Engineer: A loop glycine on the target, an adhesin from Pseudomonadota, offers its backbone to a nanobody.

The target sequence is: MAGDVEKGTTGEAGSVTGGRPTPKQSEIDVGNDLPEGAIPQPSFKDGESVPYGTPGSVRPDYCVGNICSIEVKNYNIETNSSGLIDNVSKQAIQRAENLPDGMVQDIVIDTRGQSVTQVQRDIIKEVIIAKSGGIIKSNNIRFR

The starting nanobody is: EVQLVESGGGLVQAGGSLRLSCVASGITISTAKLAWYRQPPGNERDWVATIIKRKLYYADSVKGRFTVSRDNAKNTLYLQMNSLEPEDTATYYCWDLKRKIWGQGTLVTVSS

How do they meet?

Analyst: Every structure and effect here is computed from a prediction of the interface, not measured. Numbering runs sequentially along each chain, without an antibody scheme. That glycine is Gly133, hydrogen-bonded to the binder's Trp47 and Thr50. The target also presents Ile93, Ala96 and Glu97 on a helix, followed by a loop bearing Leu99, Pro100 and Asp101.

Engineer: The first trial is T50P+R54N, in CDR2. Thr50 makes that bond to Gly133, while Arg54 has no lasting target contact. Does this make the binder less effective?

Analyst: Yes, far less effective in the prediction, with no reliable binding pose. Proline lacks threonine's hydroxyl and constrains the backbone, which may spoil the fit against Gly133.

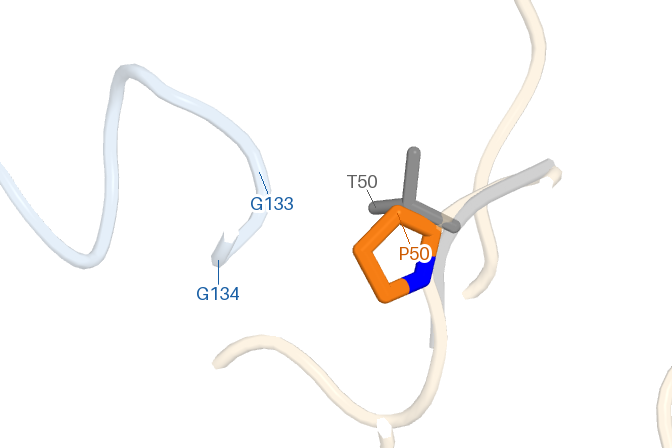
T50P is overlaid on the earlier pose, with the old side chain gray, the new one orange, and target Gly133 and Gly134 blue. Here and below, any dashes link polar atoms that lie close in one sampled model; the text goes by what most predictions agree on, which may be fewer bonds.

Engineer: T50P+Y58L replaces the same threonine along with Tyr58, which has no steady partner on the target. Does the binder become less sticky?

Analyst: Yes, it is predicted to be much less sticky, again without a settled pose. The shared proline is the natural suspect, though it never appears alone.

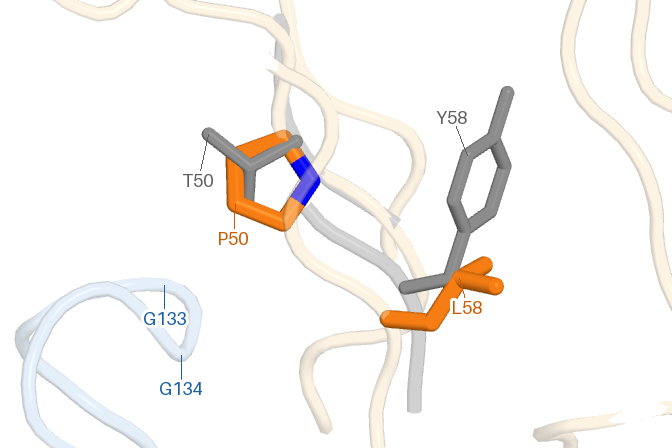
T50P+Y58L is shown with target Gly133 and Gly134.

Engineer: T50N+K55W changes Thr50 together with Lys55, which hydrogen-bonds to the target backbone at Ala96 and Leu99 and forms a salt bridge with Asp101. Is binding tightened or loosened?

Analyst: Greatly loosened, by the look of the model, and the contacts are uncertain. Tryptophan is bulky and uncharged, probably a poor match for backbone oxygens and an aspartate. Asparagine may also contribute.

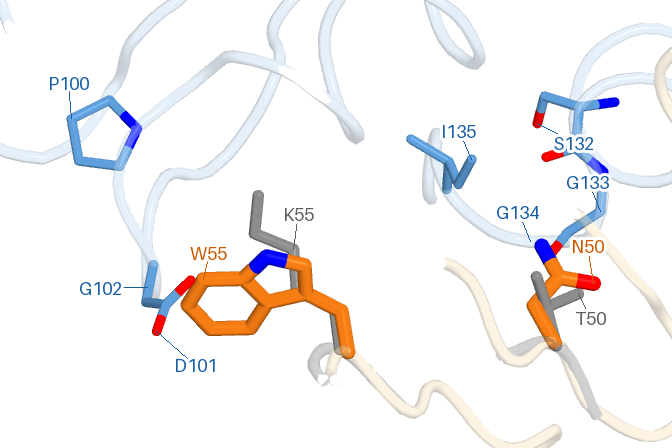
T50N+K55W is overlaid on the earlier pose near target Pro100, Asp101 and Gly133.

Engineer: K55Q+Y57R replaces that lysine and Tyr57, which rests against the target's Ile135. Does it bind more tightly or more loosely than the starting design?

Analyst: Far more loosely, as computed, with no dependable placement. Glutamine can donate hydrogen bonds but has no positive charge, while arginine brings a charge to a hydrophobic contact. Either could be costly.

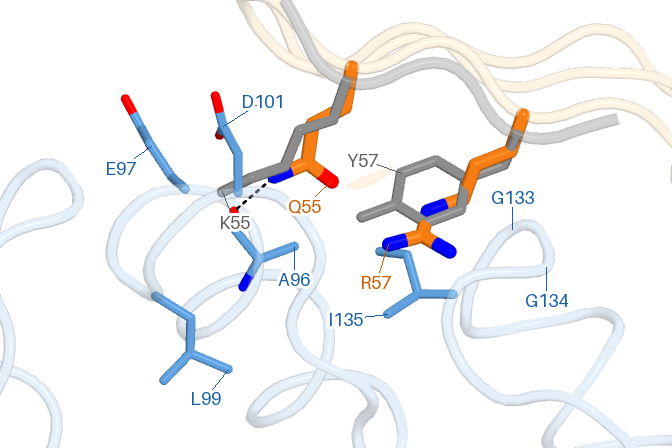
K55Q+Y57R appears with target Ala96, Leu99, Asp101 and Ile135.

Engineer: T50Y+L97F alters the threonine beside Gly133 and CDR3's Leu97, which touches the target's Ile93. Harmful or helpful?

Analyst: Very harmful to predicted binding. No clear pose emerges to separate the changes, but tyrosine may be too large where threonine sits close to the target backbone.

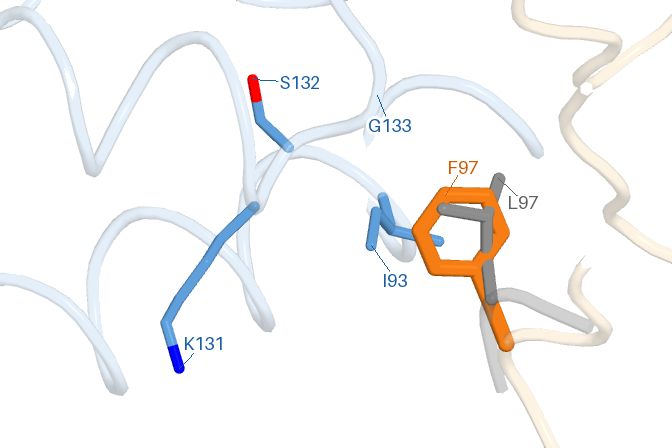
L97F is overlaid on the earlier pose beside target Ile93, Ser132 and Gly133.

Engineer: In K33R+R54F, CDR1's Lys33 starts out against the target's Ile93 and salt-bridged to Glu97, while Arg54 has no regular partner. Is the binder less effective?

Analyst: Yes, the model makes it far less effective and cannot place it reliably. Keeping the charge at position 33 is not enough here. Arginine's broader tip or an exposed phenylalanine might be responsible.

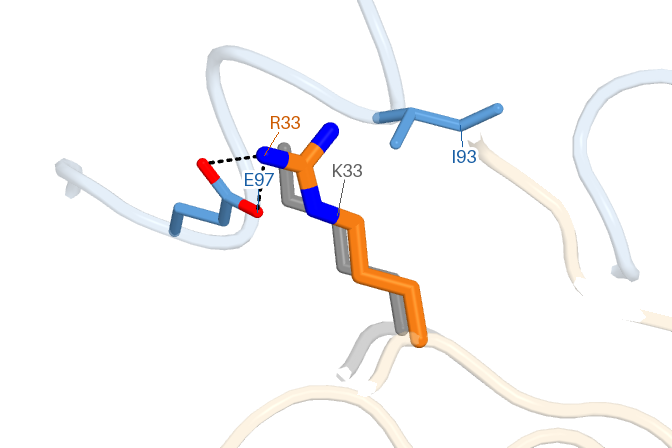
K33R is shown beside target Ile93 and Glu97.

Engineer: Y57Q+L97V changes the binder residues lying against the target's Ile135 and Ile93, respectively. Does it become less sticky?

Analyst: Yes, much less sticky in the prediction, with no trustworthy pose. Both replacements offer less nonpolar surface, so they plausibly cover those isoleucines poorly.

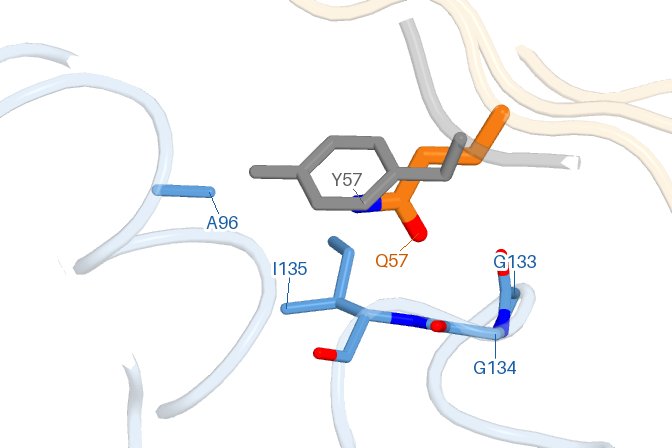
Y57Q appears with target Ala96, Gly134 and Ile135.

Engineer: R54K+K55I swaps the unengaged Arg54 and the lysine that reaches the target's Ala96, Leu99 and Asp101. Tightened or loosened?

Analyst: Sharply loosened, as modelled, and the pose is unresolved. Isoleucine's side chain cannot make those polar contacts, and a lysine next door apparently cannot stand in. The starting design is still the current lead.

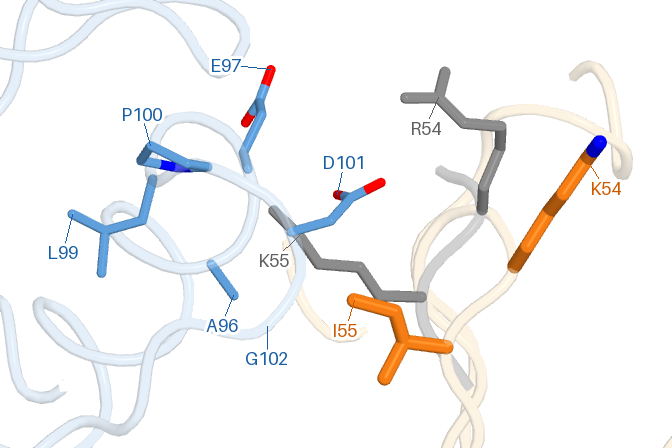
R54K+K55I is shown near target Ala96, Leu99 and Asp101.

Engineer: K33P+K55R replaces the lysine at the target's Ile93 and Glu97 and the one at its Asp101 loop. Is binding tighter or looser than with the current lead?

Analyst: Tighter, by prediction, so this becomes the current lead. Pro33 keeps the Ile93 contact, and the binder's Lys98 takes over the salt bridge and packing with Glu97. Arg55 bonds to the target backbone at Ala96, Leu99 and now Pro100, though without the Asp101 contacts. The binder's Tyr57 also reaches Gly134. A compact residue at 33 may let the interface settle, and arginine may suit the backbone oxygens, but neither change can take sole credit.

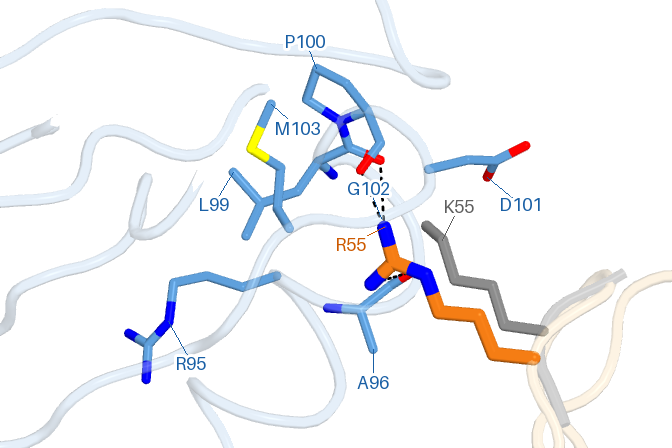
K55R is shown with target Ala96, Leu99, Pro100 and Asp101.

Engineer: On that background, I52H+R55Y changes the backbone-binding arginine and Ile52, which nestles against the target's Ala96, Glu97 and Ile135. Harmful or helpful?

Analyst: Harmful, according to the model. The binder adopts a different pose, with His52 against the target's Val119 and Ile123, and Tyr55 hydrogen-bonded to Glu78. The move suggests that these rings fit the original site poorly.

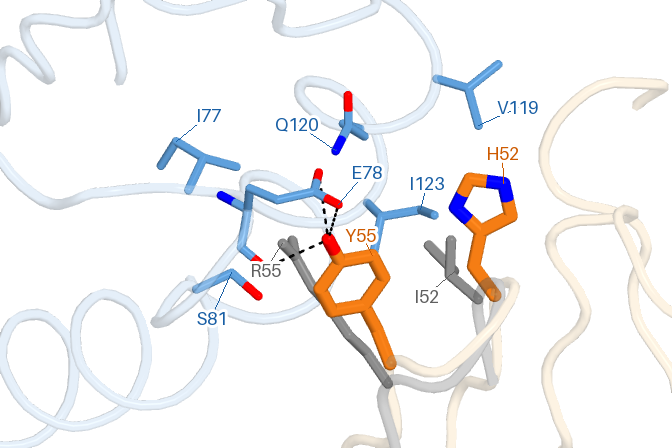
I52H+R55Y appears near target Glu78, Val119 and Ile123, with the old binder laid onto the variant's pose.

Engineer: I52D+Y57L replaces that isoleucine and the tyrosine covering the target's Gly134 and Ile135. Does it make the binder less effective?

Analyst: Yes, far less effective, as computed, with no convincing pose. Aspartate would put a negative charge in a largely nonpolar spot beside Glu97, which is probably unfavorable. Losing the tyrosine ring may add to the cost.

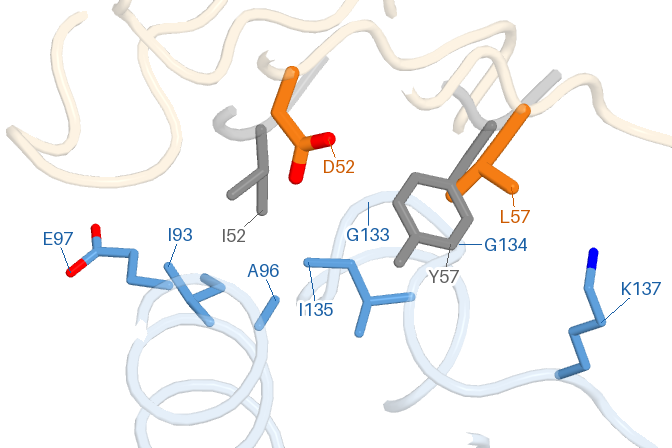
I52D+Y57L is shown with target Ala96, Glu97, Gly134 and Ile135.

Engineer: Y57V+K98V changes the same tyrosine and Lys98, the partner of the target's Glu97. Is the binder less sticky?

Analyst: Yes, it is expected to be less sticky. Val57 only grazes the target's Gly134, Ile135 and Lys137, and Val98 just brushes Ile93. The binder's Pro33 gains contact with Glu97, but that seems too little to offset thinner packing and the lost salt bridge.

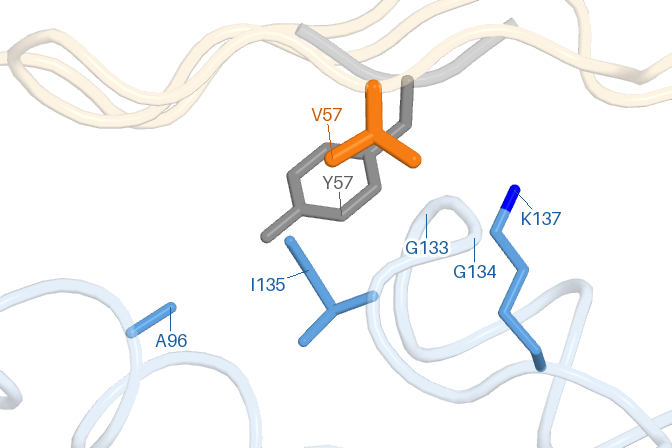
Y57V appears beside target Gly134, Ile135 and Lys137.

Engineer: P33S+L97N alters Pro33 and Leu97, which both lean on the target's Ile93. Is binding tightened or loosened?

Analyst: Loosened a great deal in the prediction, leaving no reliable pose. Serine and asparagine are polar, so they likely make poor neighbors for an isoleucine, whose side chain offers no hydrogen bonds.

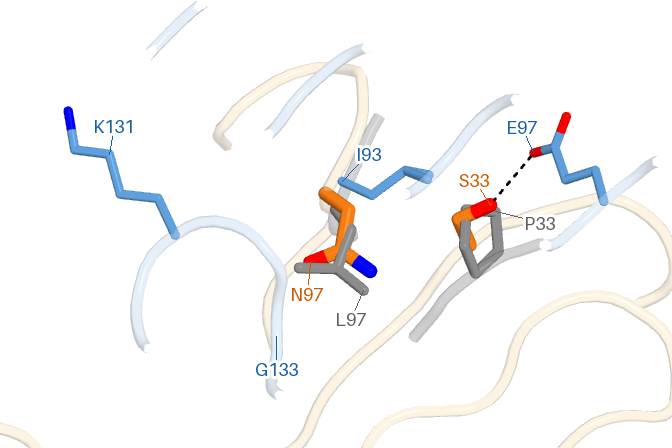
P33S+L97N is shown with target Ile93, Glu97 and Gly133.

Engineer: In T31S+K53R, Thr31 has no stable contact, while Lys53 forms a salt bridge with the target's Asp46 and lies against Glu97, bonding to its backbone. Tighter or looser than the current lead?

Analyst: Neither; it is predicted to bind about as well, and the changes are not kept. Ser31 skims Glu97. Arg53 trades Asp46 for Asp101 and adds a bond to the Leu99 backbone, while Arg55 gains one to the backbone of the target's Met103. Extra hydrogen bonds may yield little when they replace bonds to water.

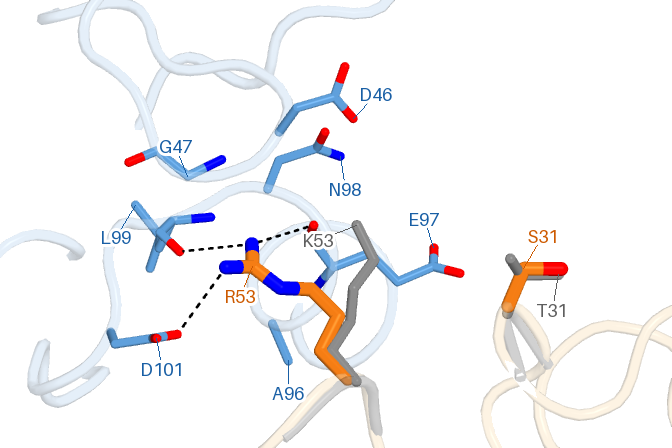
T31S+K53R appears with target Asp46, Glu97, Leu99 and Asp101.

Engineer: I52V+R54H changes the isoleucine at the target's Ala96, Glu97 and Ile135, plus the unengaged Arg54. Harmful or helpful?

Analyst: Helpful to predicted binding, and both changes join the current lead. Val52 keeps Ala96 and Glu97 but lets go of Ile135, and His54 has no steady contact at this stage. The binder's Lys63 is no longer close to the target's Lys137, which may ease repulsion. The changed residues' own contacts do not explain the gain.

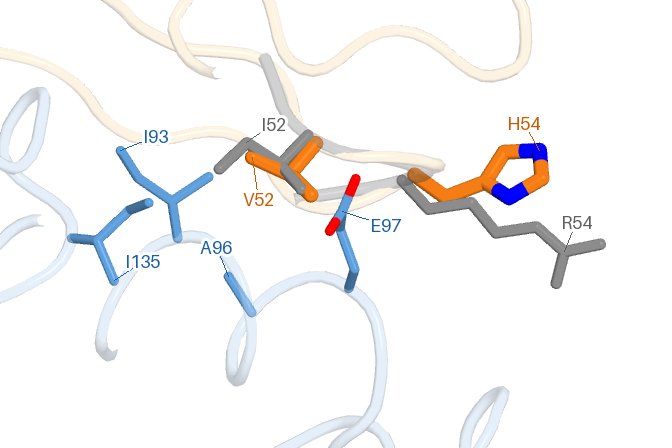
I52V+R54H is shown near target Ala96, Glu97 and Ile135.

Engineer: P33E+R55K replaces the proline on the target's Ile93 and Arg55, which now has an Asp101 salt bridge alongside its backbone bonds. Is the binder less effective?

Analyst: Yes, far less effective in the model, with no secure placement. Glutamate at 33 could be repelled by the target's Glu97. Lysine already fits position 55 in the starting design, making it the less likely cause.

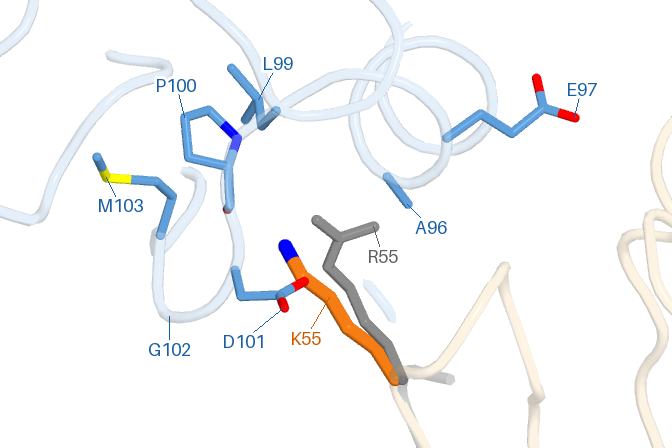
R55K is overlaid on the earlier pose near target Ala96, Leu99, Pro100 and Asp101.

Engineer: R55K+L97F changes that same arginine and the leucine touching the target's Ile93. Does the binder become less sticky?

Analyst: No, it is predicted to be stickier and becomes the current lead. Phe97 spans the target's Ile93, Ser132 and Gly133. Lys55 keeps the Ala96 and Leu99 backbone bonds and rests against Asp101, but the Pro100 bond and the salt bridge go, as does Lys98's packing against Glu97. The ring's wider coverage may outweigh those losses. Both changes also occur in much poorer variants, which points suspicion at their partners there, T50Y and P33E.

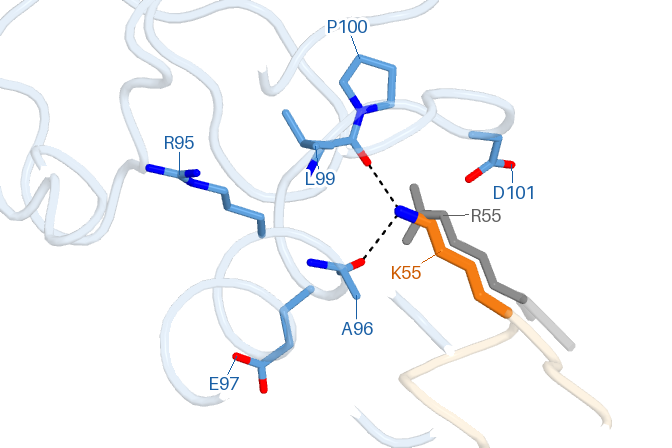
R55K is shown with target Ala96, Leu99, Pro100 and Asp101.

Engineer: P33Q+F97L replaces the proline on the target's Ile93 and the ring spanning Ile93, Ser132 and Gly133. Tightened or loosened?

Analyst: Loosened, by the look of the prediction. Gln33 touches Ile93 and hydrogen-bonds to Glu97, and the binder's Lys98 gains contact with Ile93, but Leu97 reaches only Ile93. The new contacts may not repay the loss of the ring's reach or proline's rigidity.

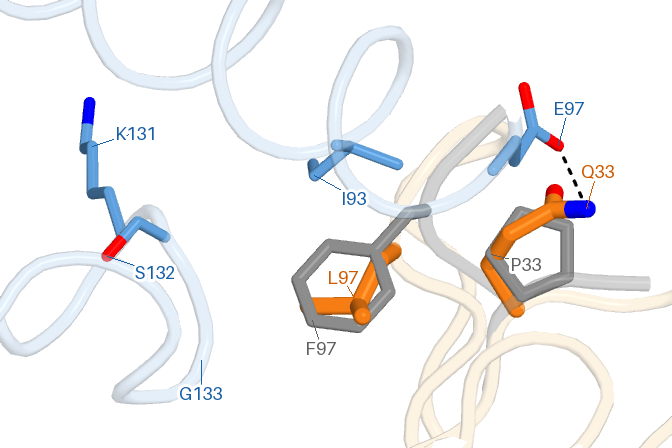
P33Q+F97L appears with target Ile93, Glu97, Ser132 and Gly133.

Engineer: Which design comes out best overall?

Analyst: The one carrying K33P+I52V+R54H+L97F, with position 55 back to lysine. Its predicted binding is far better than at the start, and its interface is modelled with confidence.

Its sequence is: EVQLVESGGGLVQAGGSLRLSCVASGITISTAPLAWYRQPPGNERDWVATIVKHKLYYADSVKGRFTVSRDNAKNTLYLQMNSLEPEDTATYYCWDFKRKIWGQGTLVTVSS

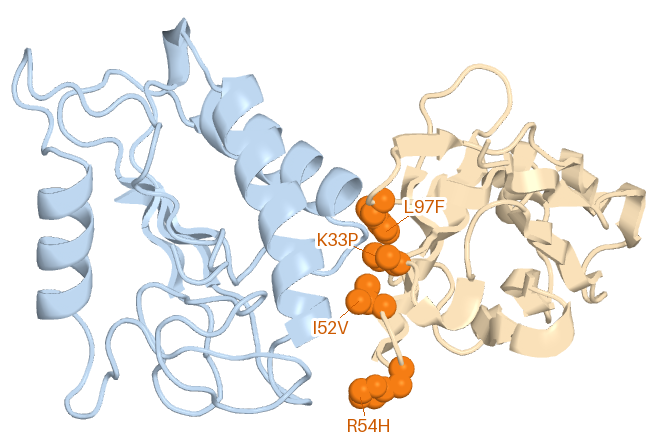
The whole final complex shows the target in pale blue and the binder in pale orange, with the K33P+I52V+R54H+L97F side chains as orange spheres.

Engineer: What does this target want from a binder?

Analyst: The changes all come in pairs, so preferences at single positions are inferences. The predictions favor nonpolar cover for the target helix: compact Pro33 and aromatic Phe97 on Ile93, and small Val52 against Ala96 and Glu97. Around the glycine loop, they favor keeping the binder's Thr50 on Gly133 and Tyr57 on Ile135. Framework residues Trp47 and Tyr37, never varied, bond to the target backbone at Gly133 and Ala130, respectively.

The polar part of the site suits long, positive side chains: lysine or arginine at 55 for the Ala96 and Leu99 backbone, either at 53 for a nearby aspartate, and Lys98 for Glu97. In the final model, the binder's His54 also hydrogen-bonds to Asp101.

The predictions argue against replacing Thr50 or Tyr57, putting an uncharged residue at 55, surrounding the target's Ile93 with small polar side chains, or placing acids at 33 or 52, close to its Glu97.